The starting design is a nanobody of 119 residues, and its target is the thiosulfate sulfurtransferase GlpE from Gammaproteobacteria. Both chains are numbered sequentially, with no antibody numbering scheme.

Target: MKKFSTVTVTGMPELLAADDALLLDCRLLRDYREGHIENAMHAHDDLVESLIKKADKATPLVIYCYHGHSSEHLAELFGNFGFQNVYSVEGGYARWLESRPPA

Starting design: QVQLVESGGGLVQAGGSLRLSCAASGITSDFTIQGWYRQAPGKERELVAGILIRIDITYYADSVKGRFTISRDNAKNTVYLQMNSLKPEDTAVYYCAARRSFIIGEYYWGQGTQVTVSS

A model of the two together, with the target as the first chain:
Amino acid sequence: MKKFSTVTVTGMPELLAADDALLLDCRLLRDYREGHIENAMHAHDDLVESLIKKADKATPLVIYCYHGHSSEHLAELFGNFGFQNVYSVEGGYARWLESRPPA
Amino acid sequence: QVQLVESGGGLVQAGGSLRLSCAASGITSDFTIQGWYRQAPGKERELVAGILIRIDITYYADSVKGRFTISRDNAKNTVYLQMNSLKPEDTAVYYCAARRSFIIGEYYWGQGTQVTVSS
Repeated sequence: MKKFSTVTVTGMPELLAADDALLLDCRLLRDYREGHIENAMHAHDDLVESLIKKADKATPLVIYCYHGHSSEHLAELFGNFGFQNVYSVEGGYARWLESRPPA
Repeated sequence: QVQLVESGGGLVQAGGSLRLSCAASGITSDFTIQGWYRQAPGKERELVAGILIRIDITYYADSVKGRFTISRDNAKNTVYLQMNSLKPEDTAVYYCAARRSFIIGEYYWGQGTQVTVSS
């Protein structure tokens, strides 16, 4: 049984409206620094461990990678440690970039 | 170069016990997670148990909770899986696995060890 759900880029704002929701970027740190979704935290190893140790398991976690595949691995990990509201973003950062309005 | 070598598999009657070992060699000091996975014929590989090495927190699949215990001997770079109250449904090839990061890189896998539970 899957321990996480998926969400579309257009569905993200509703999930992120919760005051305690976290947006996690699990791409490489270099790519995160070059550009990332507003308010995303880089899911480096220390942050992941800290969340597993300390965060309320009801905290909504919205996780994206490059294309929506690697983020499912991290989402499953959080689900295995009891997080109740874990989402992997379909299409990842690439789909989010495509969805932005033209300048 | 990293090698993971499983041992301890075998044939056992239902209700019995086995202890699996996974010896790791090579550069292993920066592993973040080690665990055990299993794959039964015709099924996908599934997590059995894991340990977050740096913070010493363990996790178990629902199907094995209360029966299996994962532990780690840091001095020997060895992870163990104590399997008690074994059932025919536990029959599978058991693989040791490790990663250096939660999000980057590949799993390191052992060769697998067969566990067969009769009756």

The binder sits against a largely helical surface. In its CDR2, L52, I57 and Y59 gather around target F81, while R54 forms salt bridges with target D46 and E49. In its CDR3, S101 and the backbone of F102 hydrogen-bond to target D45, and I103 and I104 reach target C26, A43 and L28.

Every structure and effect described here comes from computation, and none is measured. Each variant is built from the best design so far, the incumbent, and compared with it.

## Variant 1: position 54

R to E at position 54, when placed in the incumbent, shifts predicted binding unfavorably. The arginine lies along target E49 and pairs its positive charge with D46 and E49. Glutamate puts a negative charge beside those same carboxylates, which probably turns attraction into repulsion. The starting design remains the incumbent.

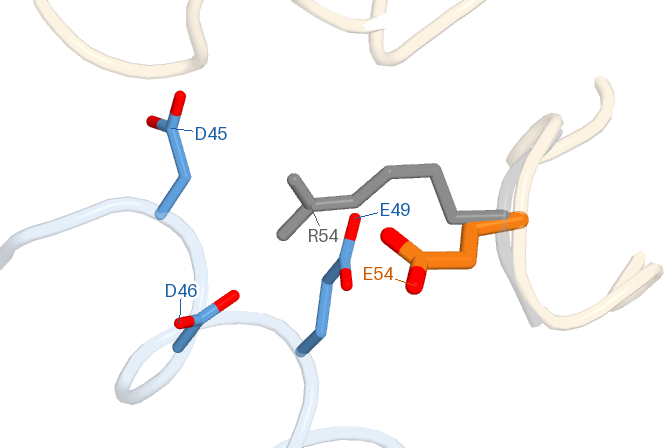
R to E at binder position 54, with the old side chain in gray, the new one in orange, and target D45, D46 and E49 in blue. Here and below, any dashes link polar atoms that lie close in one sampled model; only those that persist from model to model count as bonds in the text.

## Variant 2: position 104

Think of I to L at position 104 as a neutral swap for predicted binding. Both side chains rest against target L28. They have the same size and similar hydrophobicity, and this CDR3 contact seems indifferent to where the chain branches. The incumbent keeps I104.

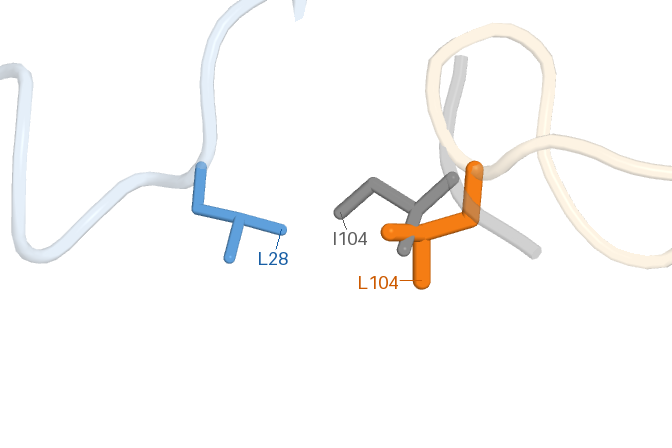
I to L at binder position 104, beside target L28.

## Variant 3: positions 59 and 102

If the binder undergoes Y to F at position 59 and F to D at position 102, its complex is expected to form far less readily. Y59 normally meets target N80 and F81, and F102 covers target D45, V48, E49 and L77. The variant cannot be placed reliably, so its contacts are unknown. Trading a hydrophobic ring for a carboxylate among acidic residues is the likelier culprit, though the swaps are not separated. Neither is kept.

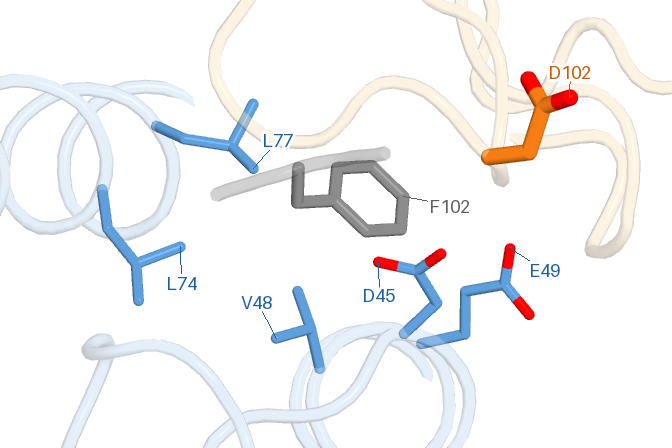
F to D at binder position 102, overlaid on the earlier pose with target D45, V48, E49, L74 and L77.

## Variant 4: positions 52 and 59

Next come L to F at position 52 and Y to H at position 59. The predicted verdict is a loss. F52 keeps leucine's partners, target I52 and F81, while H59 stays against F81 and hydrogen-bonds to the target's N80 backbone. Binder I103 gains target H44, but binder I57 loses F81. The cluster around F81 may fit less well, through either swap or both. The incumbent stands.

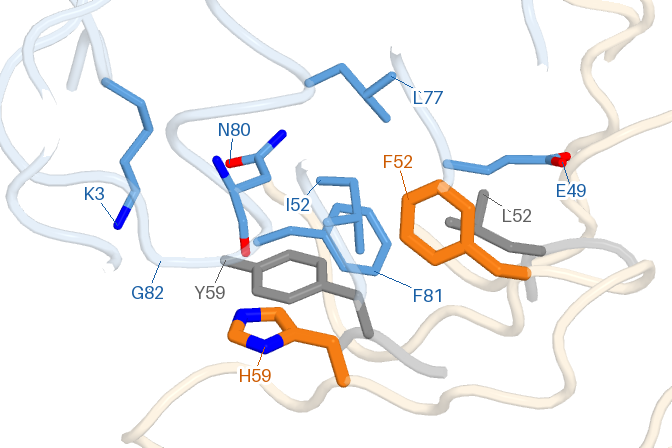
L to F at binder position 52 and Y to H at 59, with target residues including I52, N80 and F81.

## Variant 5: positions 32 and 101

The binder is changed by T to W at position 32 and S to V at position 101. What follows for predicted binding is severe impairment. T32, in CDR1, only grazes target D45 and E49, while S101 hydrogen-bonds to D45. No dependable pose emerges for the variant. Tryptophan may be too bulky, and valine has no hydroxyl to offer D45, but the blame cannot be divided. Both swaps are dropped.

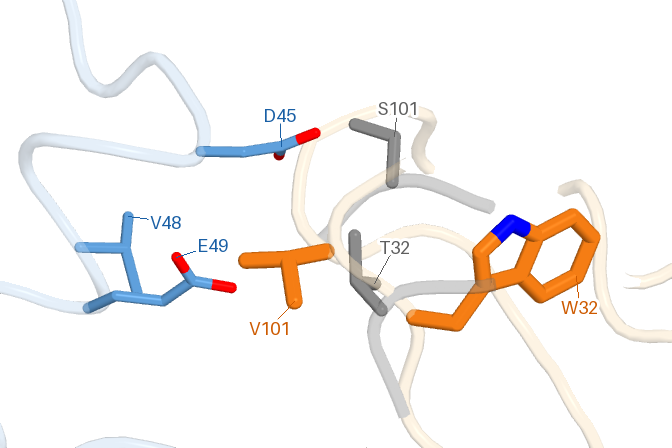
T to W at binder position 32 and S to V at 101, overlaid on the earlier pose with target D45, V48 and E49.

## Variant 6: position 100

R to K at position 100 leaves the incumbent's predicted binding about where it was. Either side chain makes only glancing contact with target D45. The swap preserves positive charge at the fringe of the interface, so little appears to be at stake. R100 stays.

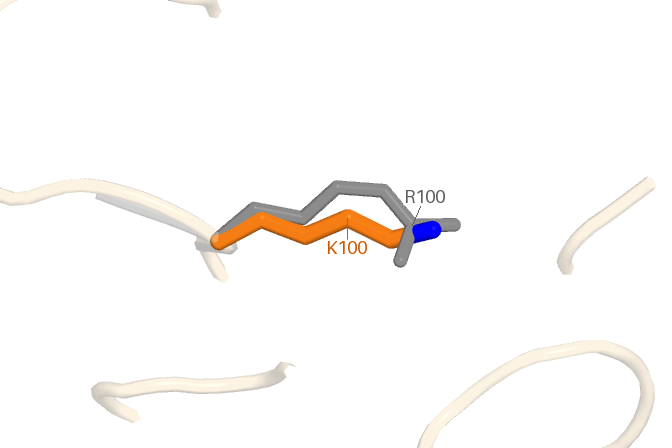
R to K at binder position 100, with no target residue near enough to be drawn.

## Variant 7: position 57

Think of I to E at position 57 as an upgrade to predicted binding. Isoleucine touches target K53 and F81, whereas glutamate keeps only F81. Nearby, binder Y59 picks up target L77. A negative charge might suit the neighborhood of K53, but no salt bridge appears, so the contacts do not fully explain the gain. The variant with E57 becomes the incumbent.

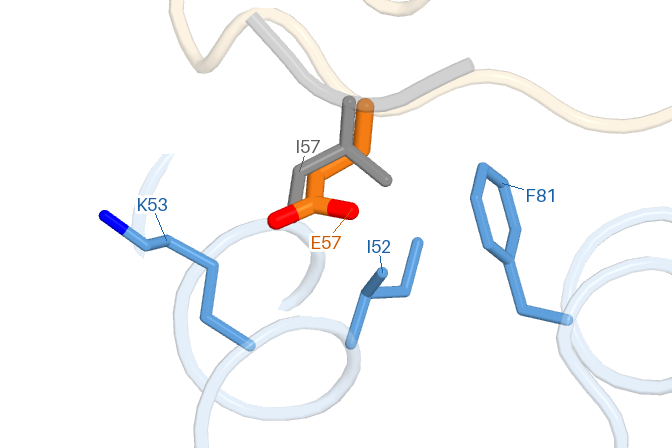
I to E at binder position 57, near target I52, K53 and F81.

## Variant 8: position 52

If the binder undergoes L to Y at position 52, its complex is predicted to form much less readily. Tyrosine adds target E49 and L77 to leucine's partners, I52 and F81, and binder F102 gains target L74. However, binder S101 and F102 both lose their hydrogen bonds to target D45, and binder D62, in the framework, loses a salt bridge to target K3. The larger ring seems to push the binder out of register, at a cost that extra packing does not repay. L52 is retained.

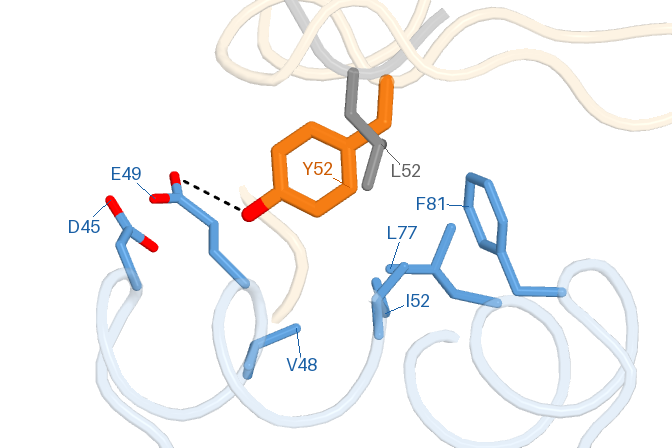
L to Y at binder position 52, among target residues including E49, I52, L77 and F81.

## Variant 9: position 54

Here the swap is R to P at position 54. The computed verdict is a large loss. The salt bridges to target D46 and E49 disappear, proline scarcely reaches E49, and binder L52 loses contact with target I52. Besides removing the charge, proline restricts the backbone and may distort CDR2. The incumbent keeps its arginine.

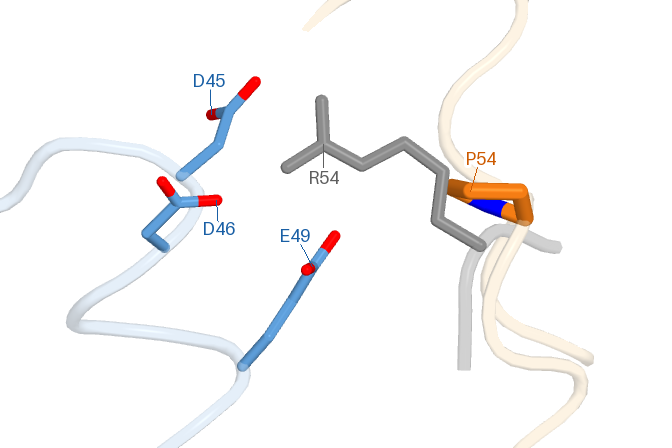
R to P at binder position 54, facing target D45, D46 and E49.

## Variant 10: position 55

The binder is changed by I to M at position 55. The expected consequence for binding is impairment. Isoleucine lies against target E49 and K53, and methionine keeps both while adding target I52. The contacts therefore do not explain the loss, although a flexible side chain may cost more to hold in place than a compact, branched one. I55 stays.

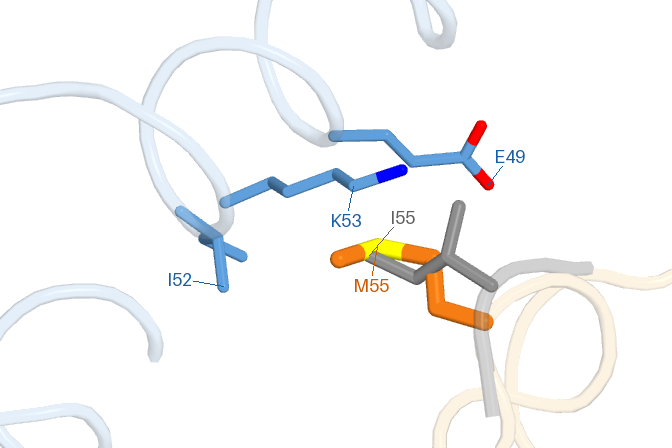
I to M at binder position 55, against target E49, I52 and K53.

## Variant 11: positions 52 and 54

L to F at position 52 and R to H at position 54, placed together in the incumbent, shift predicted binding sharply for the worse. The modelled placement is too uncertain to read contacts from. Phenylalanine adds bulk where leucine meets target I52 and F81, and histidine, short and mostly uncharged, is a poor stand-in for arginine beside target D46 and E49. Either could contribute, and neither is carried forward.

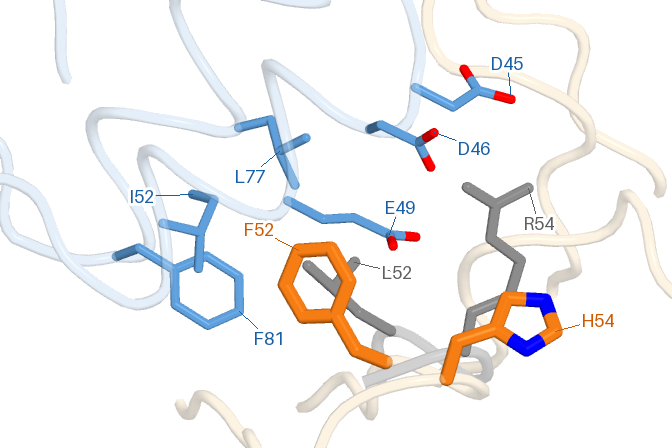
L to F at binder position 52 and R to H at 54, with target residues including D46, E49, I52 and F81.

## Variant 12: positions 52 and 54

Think of L to F at position 52, paired with R to M at position 54, as a major downgrade to predicted binding. Again the binder finds no trustworthy placement. Methionine has much of arginine's reach but no charge to offer target D46 and E49. Since F52 is present here too, the loss cannot be assigned to position 54 alone. The incumbent is unchanged.

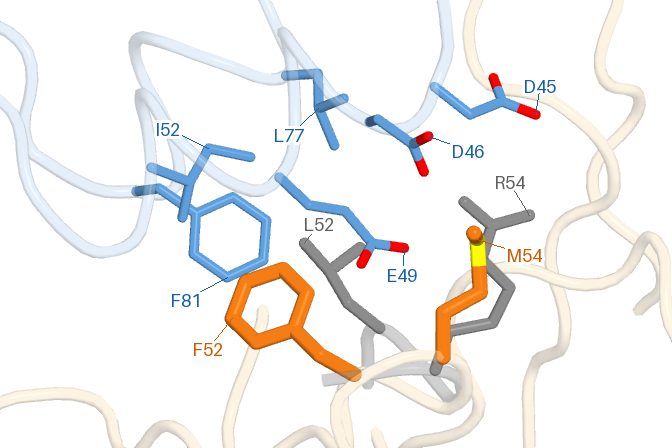
L to F at binder position 52 and R to M at 54, with target residues including D46, E49, I52 and F81.

## Variant 13: positions 54 and 103

If the binder undergoes R to Y at position 54 and I to Q at position 103, its complex is expected to form less readily. Tyrosine gives up the salt bridges and just brushes target E49. Glutamine keeps isoleucine's contacts with target C26 and A43 and adds a hydrogen bond to the A43 backbone. Binder I104 gains target Y66, while binder S101 loses its bond to target D45. Losing arginine fits the earlier results, but glutamine's own effect is unknown. Both swaps are set aside.

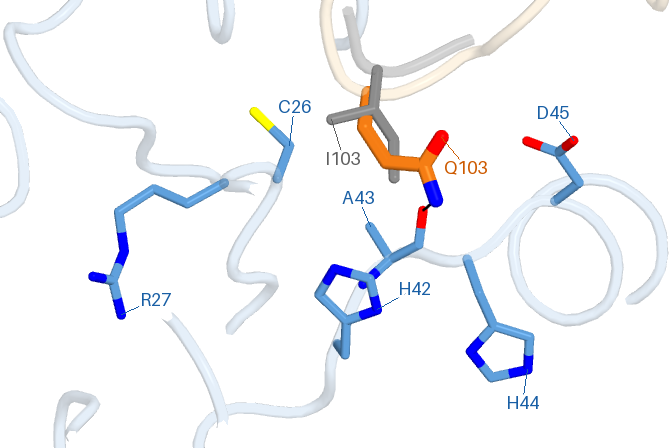
I to Q at binder position 103, with target residues including C26, A43 and H44.

## Variant 14: position 103

Now the swap is I to L at position 103. The predicted verdict is neutral. Leucine nestles against target C26 and A43 just as isoleucine does, suggesting that this patch accepts either shape of medium-sized aliphatic side chain. The incumbent keeps I103.

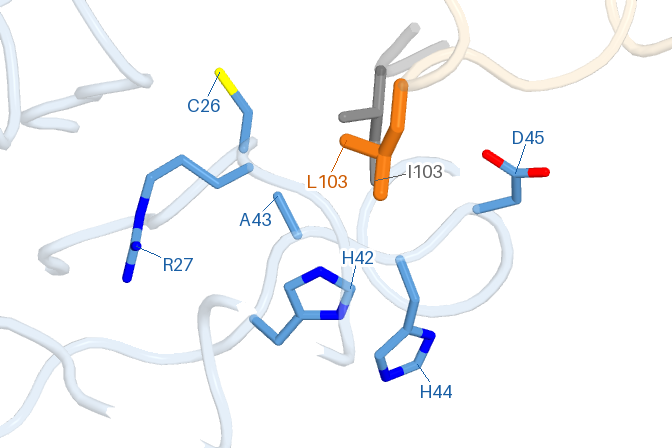
I to L at binder position 103, with target residues including C26, A43 and H44.

## Variant 15: position 102

The binder is changed by F to L at position 102. What follows for modelled binding is enhancement. Leucine preserves the backbone hydrogen bond to target D45 and the packing against D45, V48 and E49, though it gives up target L77 in this model. Its neighbor, binder I103, gains target H44 and L74. A smaller side chain that is still hydrophobic may let CDR3 settle more snugly. L102 joins E57 in the new incumbent.

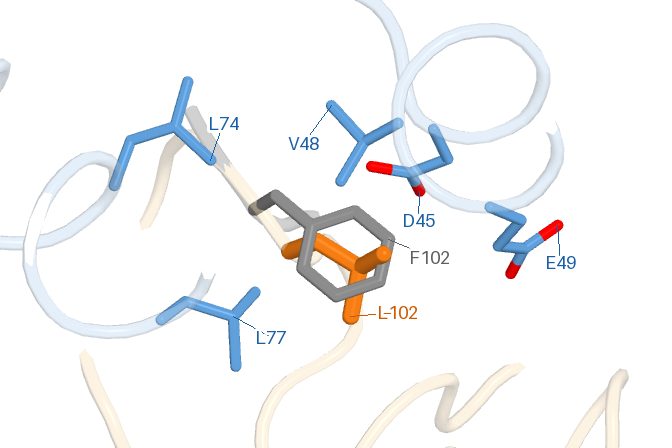
F to L at binder position 102, among target D45, V48, E49, L74 and L77.

## Variant 16: positions 33 and 105

I to E at position 33 and G to P at position 105, introduced together, shift predicted binding favorably. In CDR1, position 33 only skims target L77 before and after. In CDR3, glycine has no lasting partner, whereas proline rests against target H73 and may stiffen the loop. That offers a plausible explanation, but neither swap is tested alone. The gain comes even though binder S101 loses its hydrogen bond to target D45. Both swaps enter the incumbent.

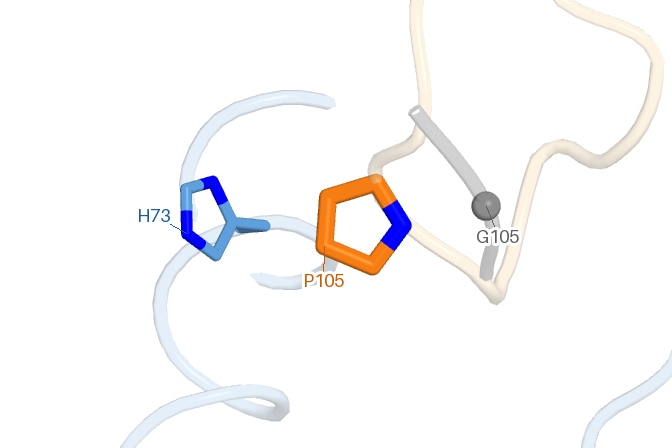
G to P at binder position 105 beside target H73, with the old binder overlaid on the new pose.

## Variant 17: positions 59 and 102

Think of Y to I at position 59, together with L to T at position 102, as a steep downgrade to predicted binding. Isoleucine keeps target N80 and F81 but loses L77. Threonine retains the backbone bond to target D45, adds another hydrogen bond there and touches V48 and L77, but no longer packs against D45 or E49. Binder S101 regains its bond to D45, while binder D62 loses its salt bridge to target K3. The new hydrogen bonds apparently cannot make up for what is lost with these smaller side chains. Neither swap is kept.

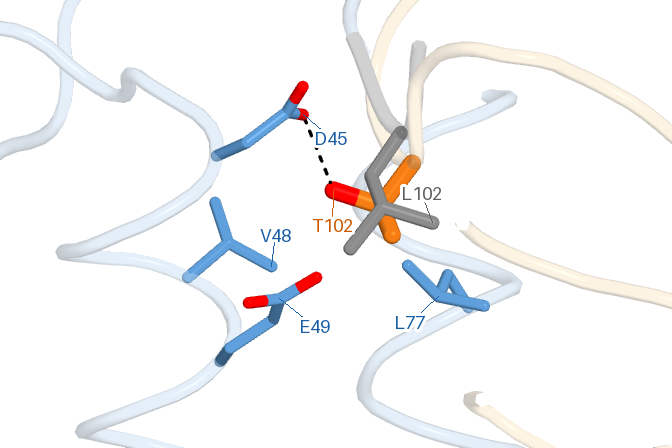
L to T at binder position 102, with target D45, V48, E49 and L77.

## The best design

The overall best is variant 16, which carries E33, E57, L102 and P105. It is predicted to bind far better than the starting design, and its interface is modelled with confidence.

Final design: QVQLVESGGGLVQAGGSLRLSCAASGITSDFTEQGWYRQAPGKERELVAGILIRIDETYYADSVKGRFTISRDNAKNTVYLQMNSLKPEDTAVYYCAARRSLIIPEYYWGQGTQVTVSS

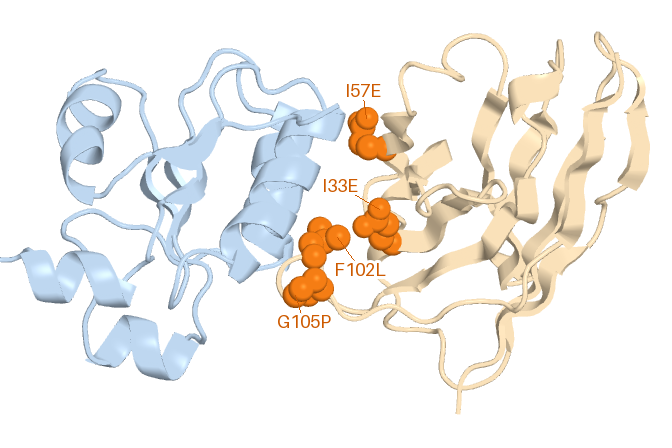
The whole final complex, with the target in pale blue, the binder in pale orange, and side chains that differ from the start as orange spheres.

## What this target wants

In CDR2, the predictions favor leucine at 52 against target I52 and F81, isoleucine at 55 along target E49, I52 and K53, glutamate at 57 beside target F81, and tyrosine at 59 across target L77, N80 and F81. They also favor arginine at 54, facing the target's acidic patch. Every variant replacing it fares worse, although in the final model it lies against E49 without the earlier salt bridges. Framework D62 pairs with target K3.

In CDR3, they favor leucine at 102, covering target V48, E49 and L77 while its backbone bonds to D45. Isoleucine and leucine serve about equally at 103 and 104. Proline at 105, against target H73, is favored in company with glutamate at 33.

The predictions argue against negative charge or proline at 54, methionine at 55, and aromatic bulk at 52, most clearly tyrosine. Small polar or acidic residues at 102 and replacements for Y59 are also suspect, though these appear only in paired swaps. Avoid adding contacts for their own sake: on this surface, preserving the fit of both loops appears to matter more than an extra hydrogen bond or a larger side chain.